Client: My target is the RNA-binding protein Hfq from an unclassified Hydrogenobaculum: MTENLQDKILEDAKEKGIEVVIYLTRGNRIVGKVLDQDKYTVLLKSESGTNLIYKHAISTVVIEEASEN

My starting nanobody is: DVQLVESGGGSVQAGGSLRLSCAASGRTSGIILMAWFRQAPGKEREFVVAIDWKDGTPSYADSVKGRFTISVDNAKDTVYLQMNSLKPEDTAVYYCAAVVADRERNKLLLYWGLGTQVTVSS

Here is the predicted structure of the unmutated complex.
Amino acid sequence: MTENLQDKILEDAKEKGIEVVIYLTRGNRIVGKVLDQDKYTVLLKSESGTNLIYKHAISTVVIEEASEN
Amino acid sequence: DVQLVESGGGSVQAGGSLRLSCAASGRTSGIILMAWFRQAPGKEREFVVAIDWKDGTPSYADSVKGRFTISVDNAKDTVYLQMNSLKPEDTAVYYCAAVVADRERNKLLLYWGLGTQVTVSS
């Protein structure tokens, strides 16, 4: 259930070519574009390089509230 | 910017049905996902259902599976929530939400509607 929403958001972000902000369970913040994903991992291109992130290590995918109601 | 307007709320007896609509307007081309949340008095807002804007695949909260059905009409930029077999515990303000991939801001943004009241009496 939870991985379905995460997977969809990541796939759509990849297709739209926008950056995502991901927090890992240890609190690390990673910003980058989704290059690809599979059932267990996401491949993220950041300024510092390419990261293979295991989905079980993701705490948060940031979706910022729009400023004006 | 995206605006969301909910409609279809009201009062019904337990076991009844309601159909909610959420119409999106504005810069809707970036919408990637639409969702319904609800908030009962004295409780935190809770997830009900989401639908992928492109392929129509839904994800339901366990508490509504089998009773609620979400659908999308991309031509009208509208999502619908068919709520069947309603229970008093479904009483809440239902909020529509949209996740937008905003290319100008290079980020995911969340927009909320103002909510529509659903009341289920026993």

How does it sit on the target?

Consultant: All structures and outcomes here are predictions, with no binding measurements behind them. Numbering runs sequentially along each chain, without an antibody scheme.

The binder's CDR1 and CDR2 face a target helix: Ile32 rests against its Asp12 and Lys16, and Lys54 forms a salt bridge with its Glu15. In CDR3, Leu108 lies against target Ile18 and Ile63, and Asn106 hydrogen-bonds to target Glu19. The backbones of binder residues 108 and 110 pair with the target loop running from Glu64 to Ala66.

Client: What happens with leucine 33 to isoleucine plus lysine 54 to tyrosine in the binder?

Consultant: That design comes out behind in the prediction, so the start remains our baseline. Leu33 in CDR1 grazes target Leu5 and Ile9, while Lys54 in CDR2 pairs with target Glu15. The variant has no reliable pose. Tyrosine cannot keep that salt bridge, but either substitution could be responsible.

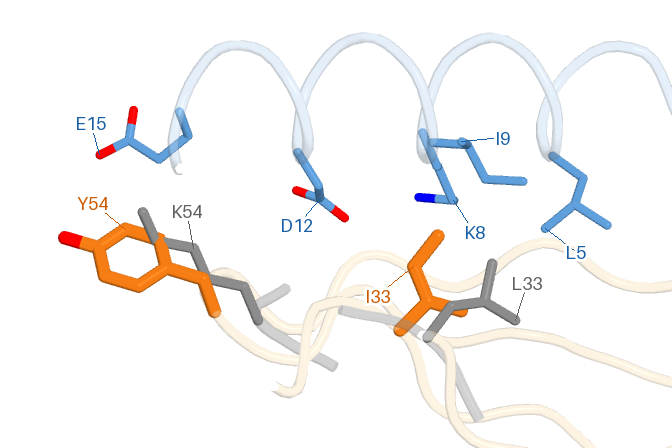
Leucine 33 to isoleucine and lysine 54 to tyrosine, with old side chains gray, new ones orange, and target residues including Leu5, Ile9 and Glu15 blue. The close-ups each come from a single predicted structure, whose polar contacts are dashed; the text goes by what most predictions agree on, which may be fewer bonds.

Client: And arginine 103 to glutamine, in CDR3?

Consultant: It is predicted to bind more tightly and becomes the baseline. Both residues lie against target Lys16 and hydrogen-bond to its backbone, though glutamine lacks arginine's contact with target Ile18 in this model. Removing a positive charge beside a lysine plausibly helps.

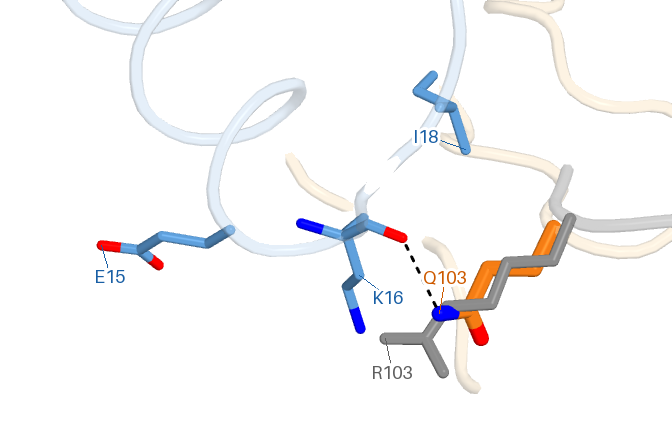
Arginine 103 to glutamine, with target Glu15, Lys16 and Ile18.

Client: What about alanine 50 to glycine, in CDR2?

Consultant: The modelled interaction gets weaker, so alanine stays. Its methyl group rests on target Leu5, whereas glycine makes no consistent contact. Even this small hydrophobic contact seems useful, though added backbone flexibility could also matter.

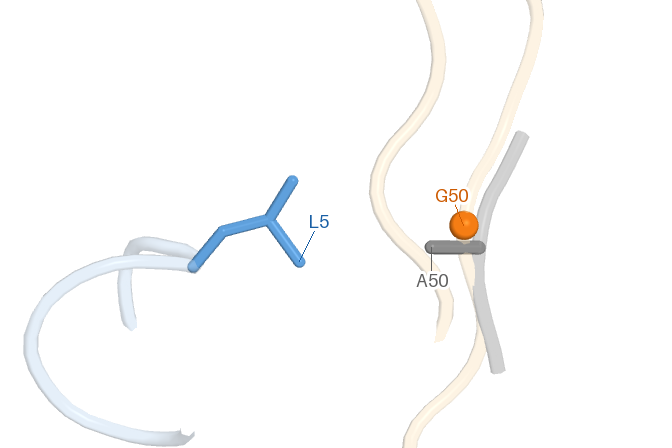
Alanine 50 to glycine, with target Leu5.

Client: How does leucine 110 to arginine fare?

Consultant: It comes out ahead in the prediction and is carried forward. This CDR3 position keeps its backbone hydrogen bonds to target Glu64 and Ala66, while simple contact with target Glu65 becomes a salt bridge. A positive side chain probably suits this acidic loop better.

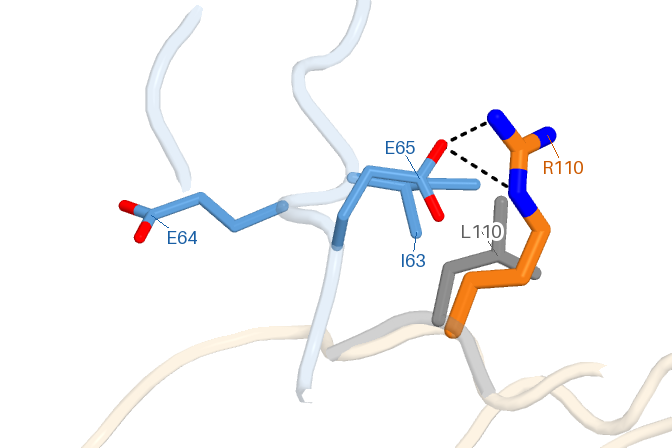
Leucine 110 to arginine, with target Ile63, Glu64 and Glu65.

Client: Suppose we combine serine 59 to arginine with alanine 101 to leucine?

Consultant: The pair is predicted to bind more weakly, and neither is kept. Position 59 in CDR2 touches target Leu5 either way. In CDR3, Ala101 contacts target Lys16, and leucine also reaches Asp12, Ala13 and Ile18. Binder Asn106 gains a hydrogen bond to target Glu19, but binder Ser29 loses its bond to Lys16, and binder Leu108 comes off Ile18. Extra bulk may disturb the neighbours, although the substitutions cannot be separated.

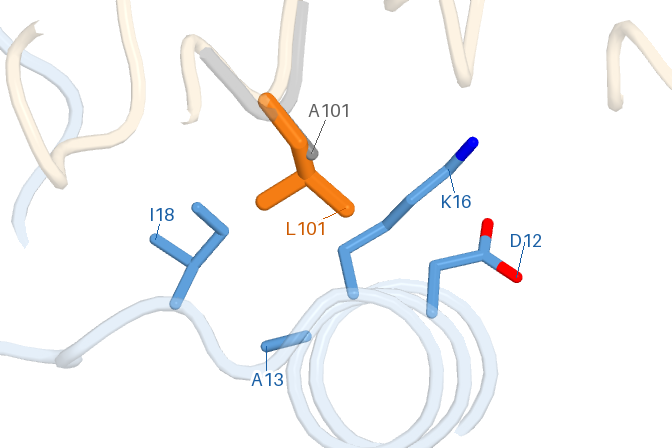
Alanine 101 to leucine, with target Asp12, Ala13, Lys16 and Ile18.

Client: What does tyrosine 111 to isoleucine do?

Consultant: It falls behind in the prediction, so tyrosine remains. Both residues contact target Ala66 from the end of CDR3. Farther off, binder Ser29 loses its hydrogen bond to target Lys16, and binder Asp52 no longer sits close to target Asp12. That suggests a shift in seating, but gives no clear cause.

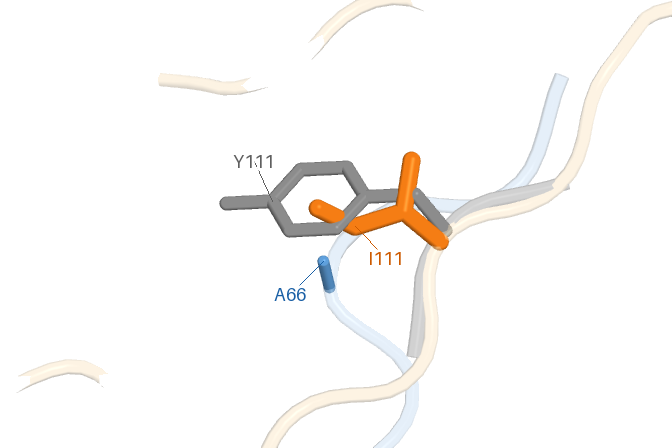
Tyrosine 111 to isoleucine, with target Ala66.

Client: And aspartate 102 to phenylalanine with arginine 110 to tyrosine, both in CDR3?

Consultant: The modelled interaction gets far weaker, and the baseline stands. Asp102 only brushes target Ile18, while Arg110 bonds to the acidic loop. The new design cannot be placed with confidence. Losing the charge that pairs with target Glu65 may contribute, as may the phenylalanine.

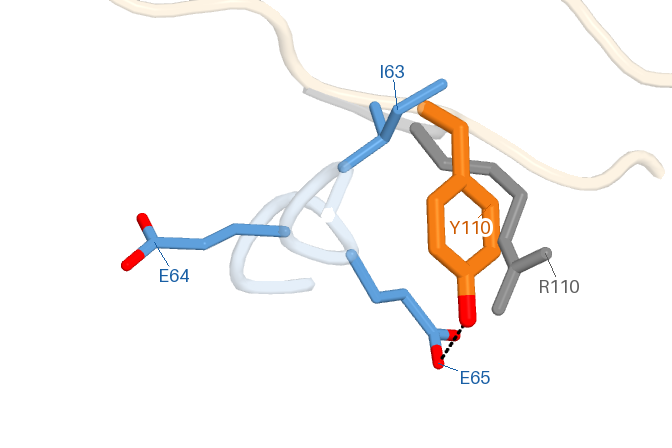
Arginine 110 to tyrosine, with target Ile63, Glu64 and Glu65.

Client: How about isoleucine 32 to lysine, in CDR1?

Consultant: It is predicted to bind far more weakly and is dropped. In the baseline, Ile32 fits against target Ile9 and Asp12; with lysine, no dependable pose emerges. Despite the nearby aspartate, this spot appears to favor hydrophobic packing over a complementary charge.

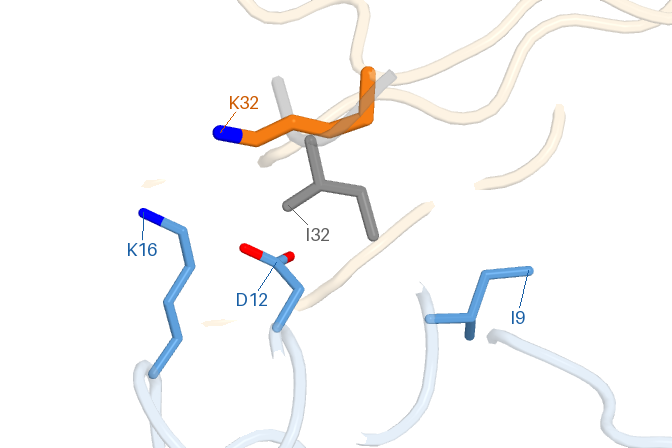
Isoleucine 32 to lysine, with target Ile9, Asp12 and Lys16.

Client: What comes of aspartate 52 to valine, in CDR2?

Consultant: The modelled interaction gets stronger, making this the baseline. Asp52 lies against target Lys8 but also near the negative charge of target Asp12. Valine keeps the Lys8 contact without that repulsion, which probably outweighs two losses: binder Ser29's hydrogen bond to target Lys16, and binder Thr57's contact with Lys8.

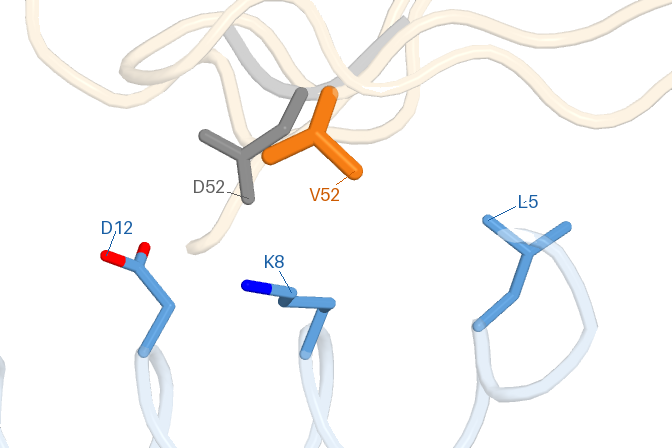
Aspartate 52 to valine, with target Leu5, Lys8 and Asp12.

Client: What about valine 99 to isoleucine together with asparagine 106 to lysine?

Consultant: This CDR3 pair comes out far behind in the prediction and is discarded. Position 99 still meets target Ile63. Asn106 lies against target Glu19 and hydrogen-bonds to its backbone, whereas lysine only skims Ile18 and Glu19. Binder Gln103 also loses a contact it has with Ile18 in the baseline, and binder Thr57 gains one with target Glu3. The missing hydrogen bond is a plausible cause, but is not isolated here.

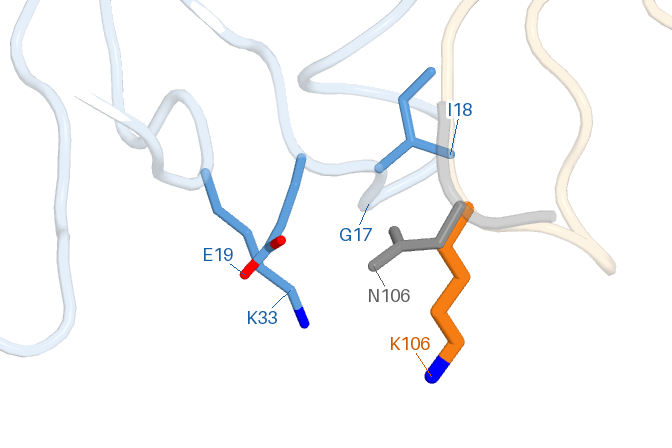
Asparagine 106 to lysine, with target Gly17, Ile18, Glu19 and Lys33.

Client: And aspartate 55 to glutamate plus leucine 109 to arginine?

Consultant: Predicted binding is much weaker, so neither is adopted. Asp55 in CDR2 forms a salt bridge with target Lys8, and Leu109 in CDR3 leans on target Glu64. Both replacements look compatible by charge, but without a trustworthy pose, the contacts offer no explanation.

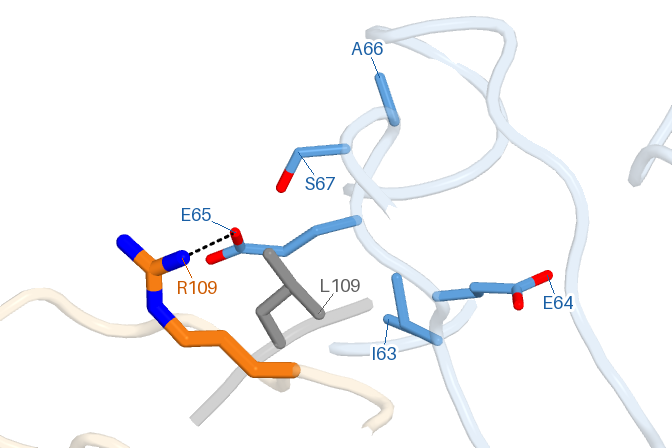
Leucine 109 to arginine, with target Ile63 through Ser67.

Client: How do threonine 57 to asparagine and alanine 101 to methionine do together?

Consultant: They land far behind in the prediction, leaving the baseline unchanged. Thr57 in CDR2 touches target Met1, and Ala101 sits against target Lys16 and Ile18. The variant's placement is uncertain. Both designs that enlarge residue 101 lose ground, suggesting limited room, but each carries another substitution.

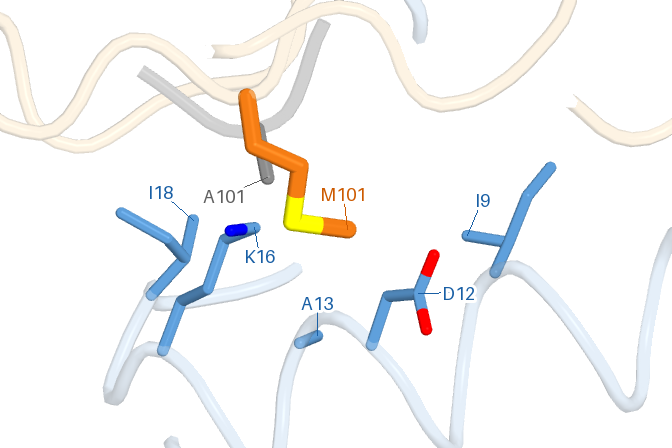
Alanine 101 to methionine, with target Ile9, Asp12, Ala13, Lys16 and Ile18.

Client: What happens with leucine 33 to aspartate?

Consultant: It is predicted to bind more weakly, so leucine stays. Leu33 rests on target Ile9 in the baseline. With aspartate, the binder takes a different pose, where Asp33 contacts the target's Leu52 and Tyr54 and hydrogen-bonds to that tyrosine. A charge is probably poorly tolerated against the original hydrophobic patch.

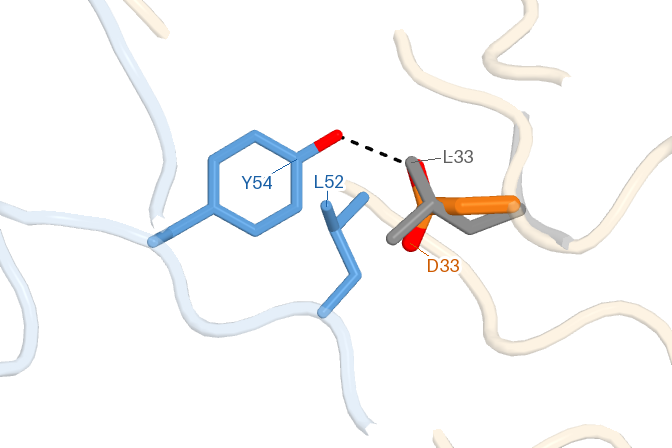
Leucine 33 to aspartate, with target Leu52 and Tyr54 and the old binder overlaid on the new pose.

Client: And glycine 30 to serine with proline 58 to asparagine?

Consultant: That design comes out ahead in the prediction, and both substitutions join the baseline. In CDR1, Gly30 grazes target Asp12 and Lys16, while serine grazes only Lys16. In CDR2, Pro58 brushes target Thr2, and asparagine has no lasting contact. These contacts do not explain the gain. Replacing glycine or proline can alter loop shape, so the effect may be indirect.

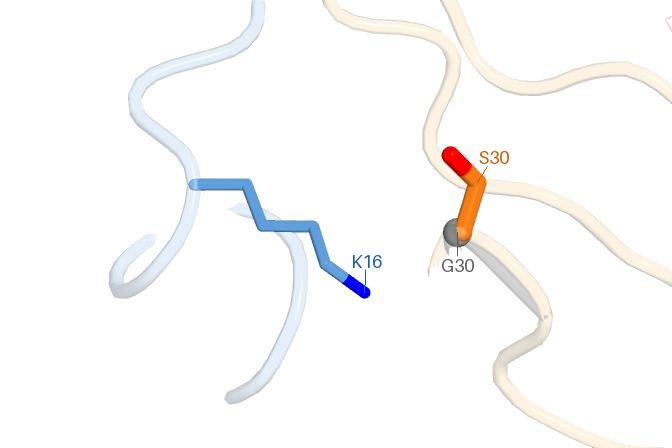
Glycine 30 to serine, with target Lys16.

Client: What does arginine 110 to histidine do?

Consultant: The modelled interaction becomes much weaker, and arginine is retained. Arg110 has its salt bridge to target Glu65 and backbone bonds to Glu64 and Ala66; shorter, mostly neutral histidine yields no reliable pose. Charge is unlikely to be the whole story, since leucine supports those backbone bonds too. Together with the tyrosine design, this suggests that rings fit poorly here.

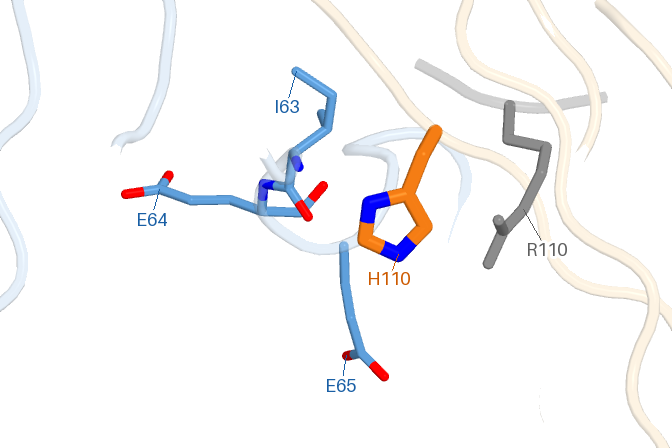
Arginine 110 to histidine, with target Ile63, Glu64 and Glu65.

Client: How about asparagine 106 to histidine?

Consultant: It comes out behind in the prediction and is set aside. Asparagine's hydrogen bond to the backbone of target Glu19 disappears, leaving only glancing contact with Gly17, Ile18 and Glu19. Lysine loses the same bond, so the short amide seems to offer a geometry that both replacements lack.

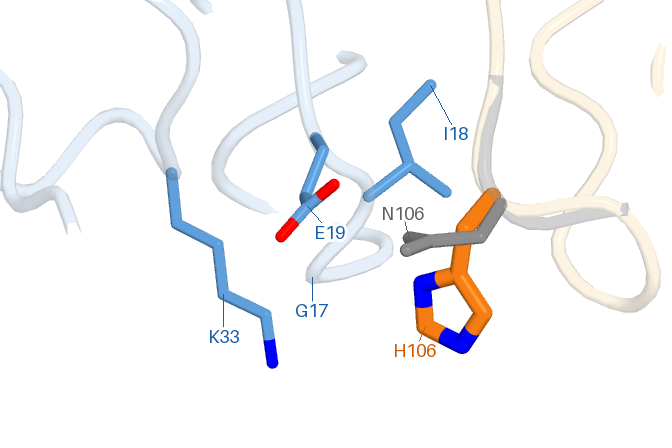
Asparagine 106 to histidine, with target Gly17, Ile18, Glu19 and Lys33.

Client: And leucine 109 to alanine?

Consultant: It comes out about level in the prediction, so the baseline keeps leucine. Packing against target Glu64 gives way to faint contacts with Ile63, Glu64 and Ala66, while binder Leu108 gains contact with target Val20. Either that compensates, or the Leu109 side chain contributes little.

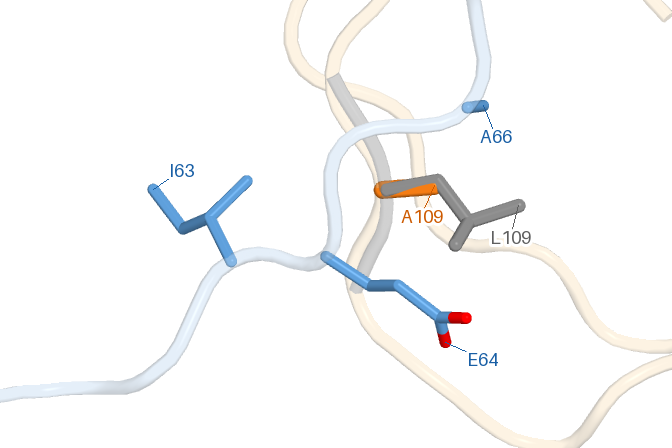
Leucine 109 to alanine, with target Ile63, Glu64 and Ala66.

Client: Which design is best overall?

Consultant: The one combining glycine 30 to serine, aspartate 52 to valine, proline 58 to asparagine, arginine 103 to glutamine and leucine 110 to arginine. It comes out far ahead of the start in the prediction, with a confidently modelled interface.

Its sequence is: DVQLVESGGGSVQAGGSLRLSCAASGRTSSIILMAWFRQAPGKEREFVVAIVWKDGTNSYADSVKGRFTISVDNAKDTVYLQMNSLKPEDTAVYYCAAVVADQERNKLLRYWGLGTQVTVSS

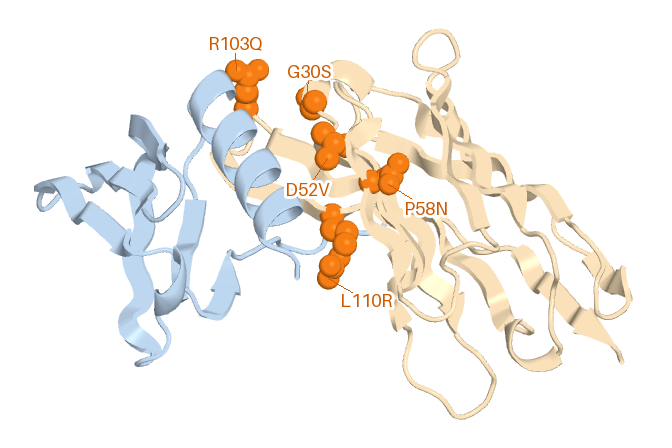
The whole final complex, with the target pale blue, the binder pale orange and side chains that differ from the start as orange spheres.

Client: So what does this target want from a binder?

Consultant: Along the target helix, the predictions favor nonpolar binder residues: Ile32 and Leu33 against Ile9, Ala50 against Leu5, and Val52 against Lys8. Binder Lys54 and Asp55 add complementary charges for target Glu15 and Lys8.

In CDR3, they favor neutral amides at 103 and 106, bonding to the backbones of target Lys16 and Glu19. Binder Val99, Ala101 and Leu108 cover the target's hydrophobic patch around Ile18 and Ile63. The target's acidic loop takes backbone bonds from binder residues 108 and 110, while its Glu64 and Glu65 pair with binder Lys107 and Arg110.

The predictions argue against lysine at binder position 32, negative charge at 33 or 52, glycine at 50, isoleucine at 111, rings at 110 and loss of the amide at 106. More tentatively, they favor keeping 101 small.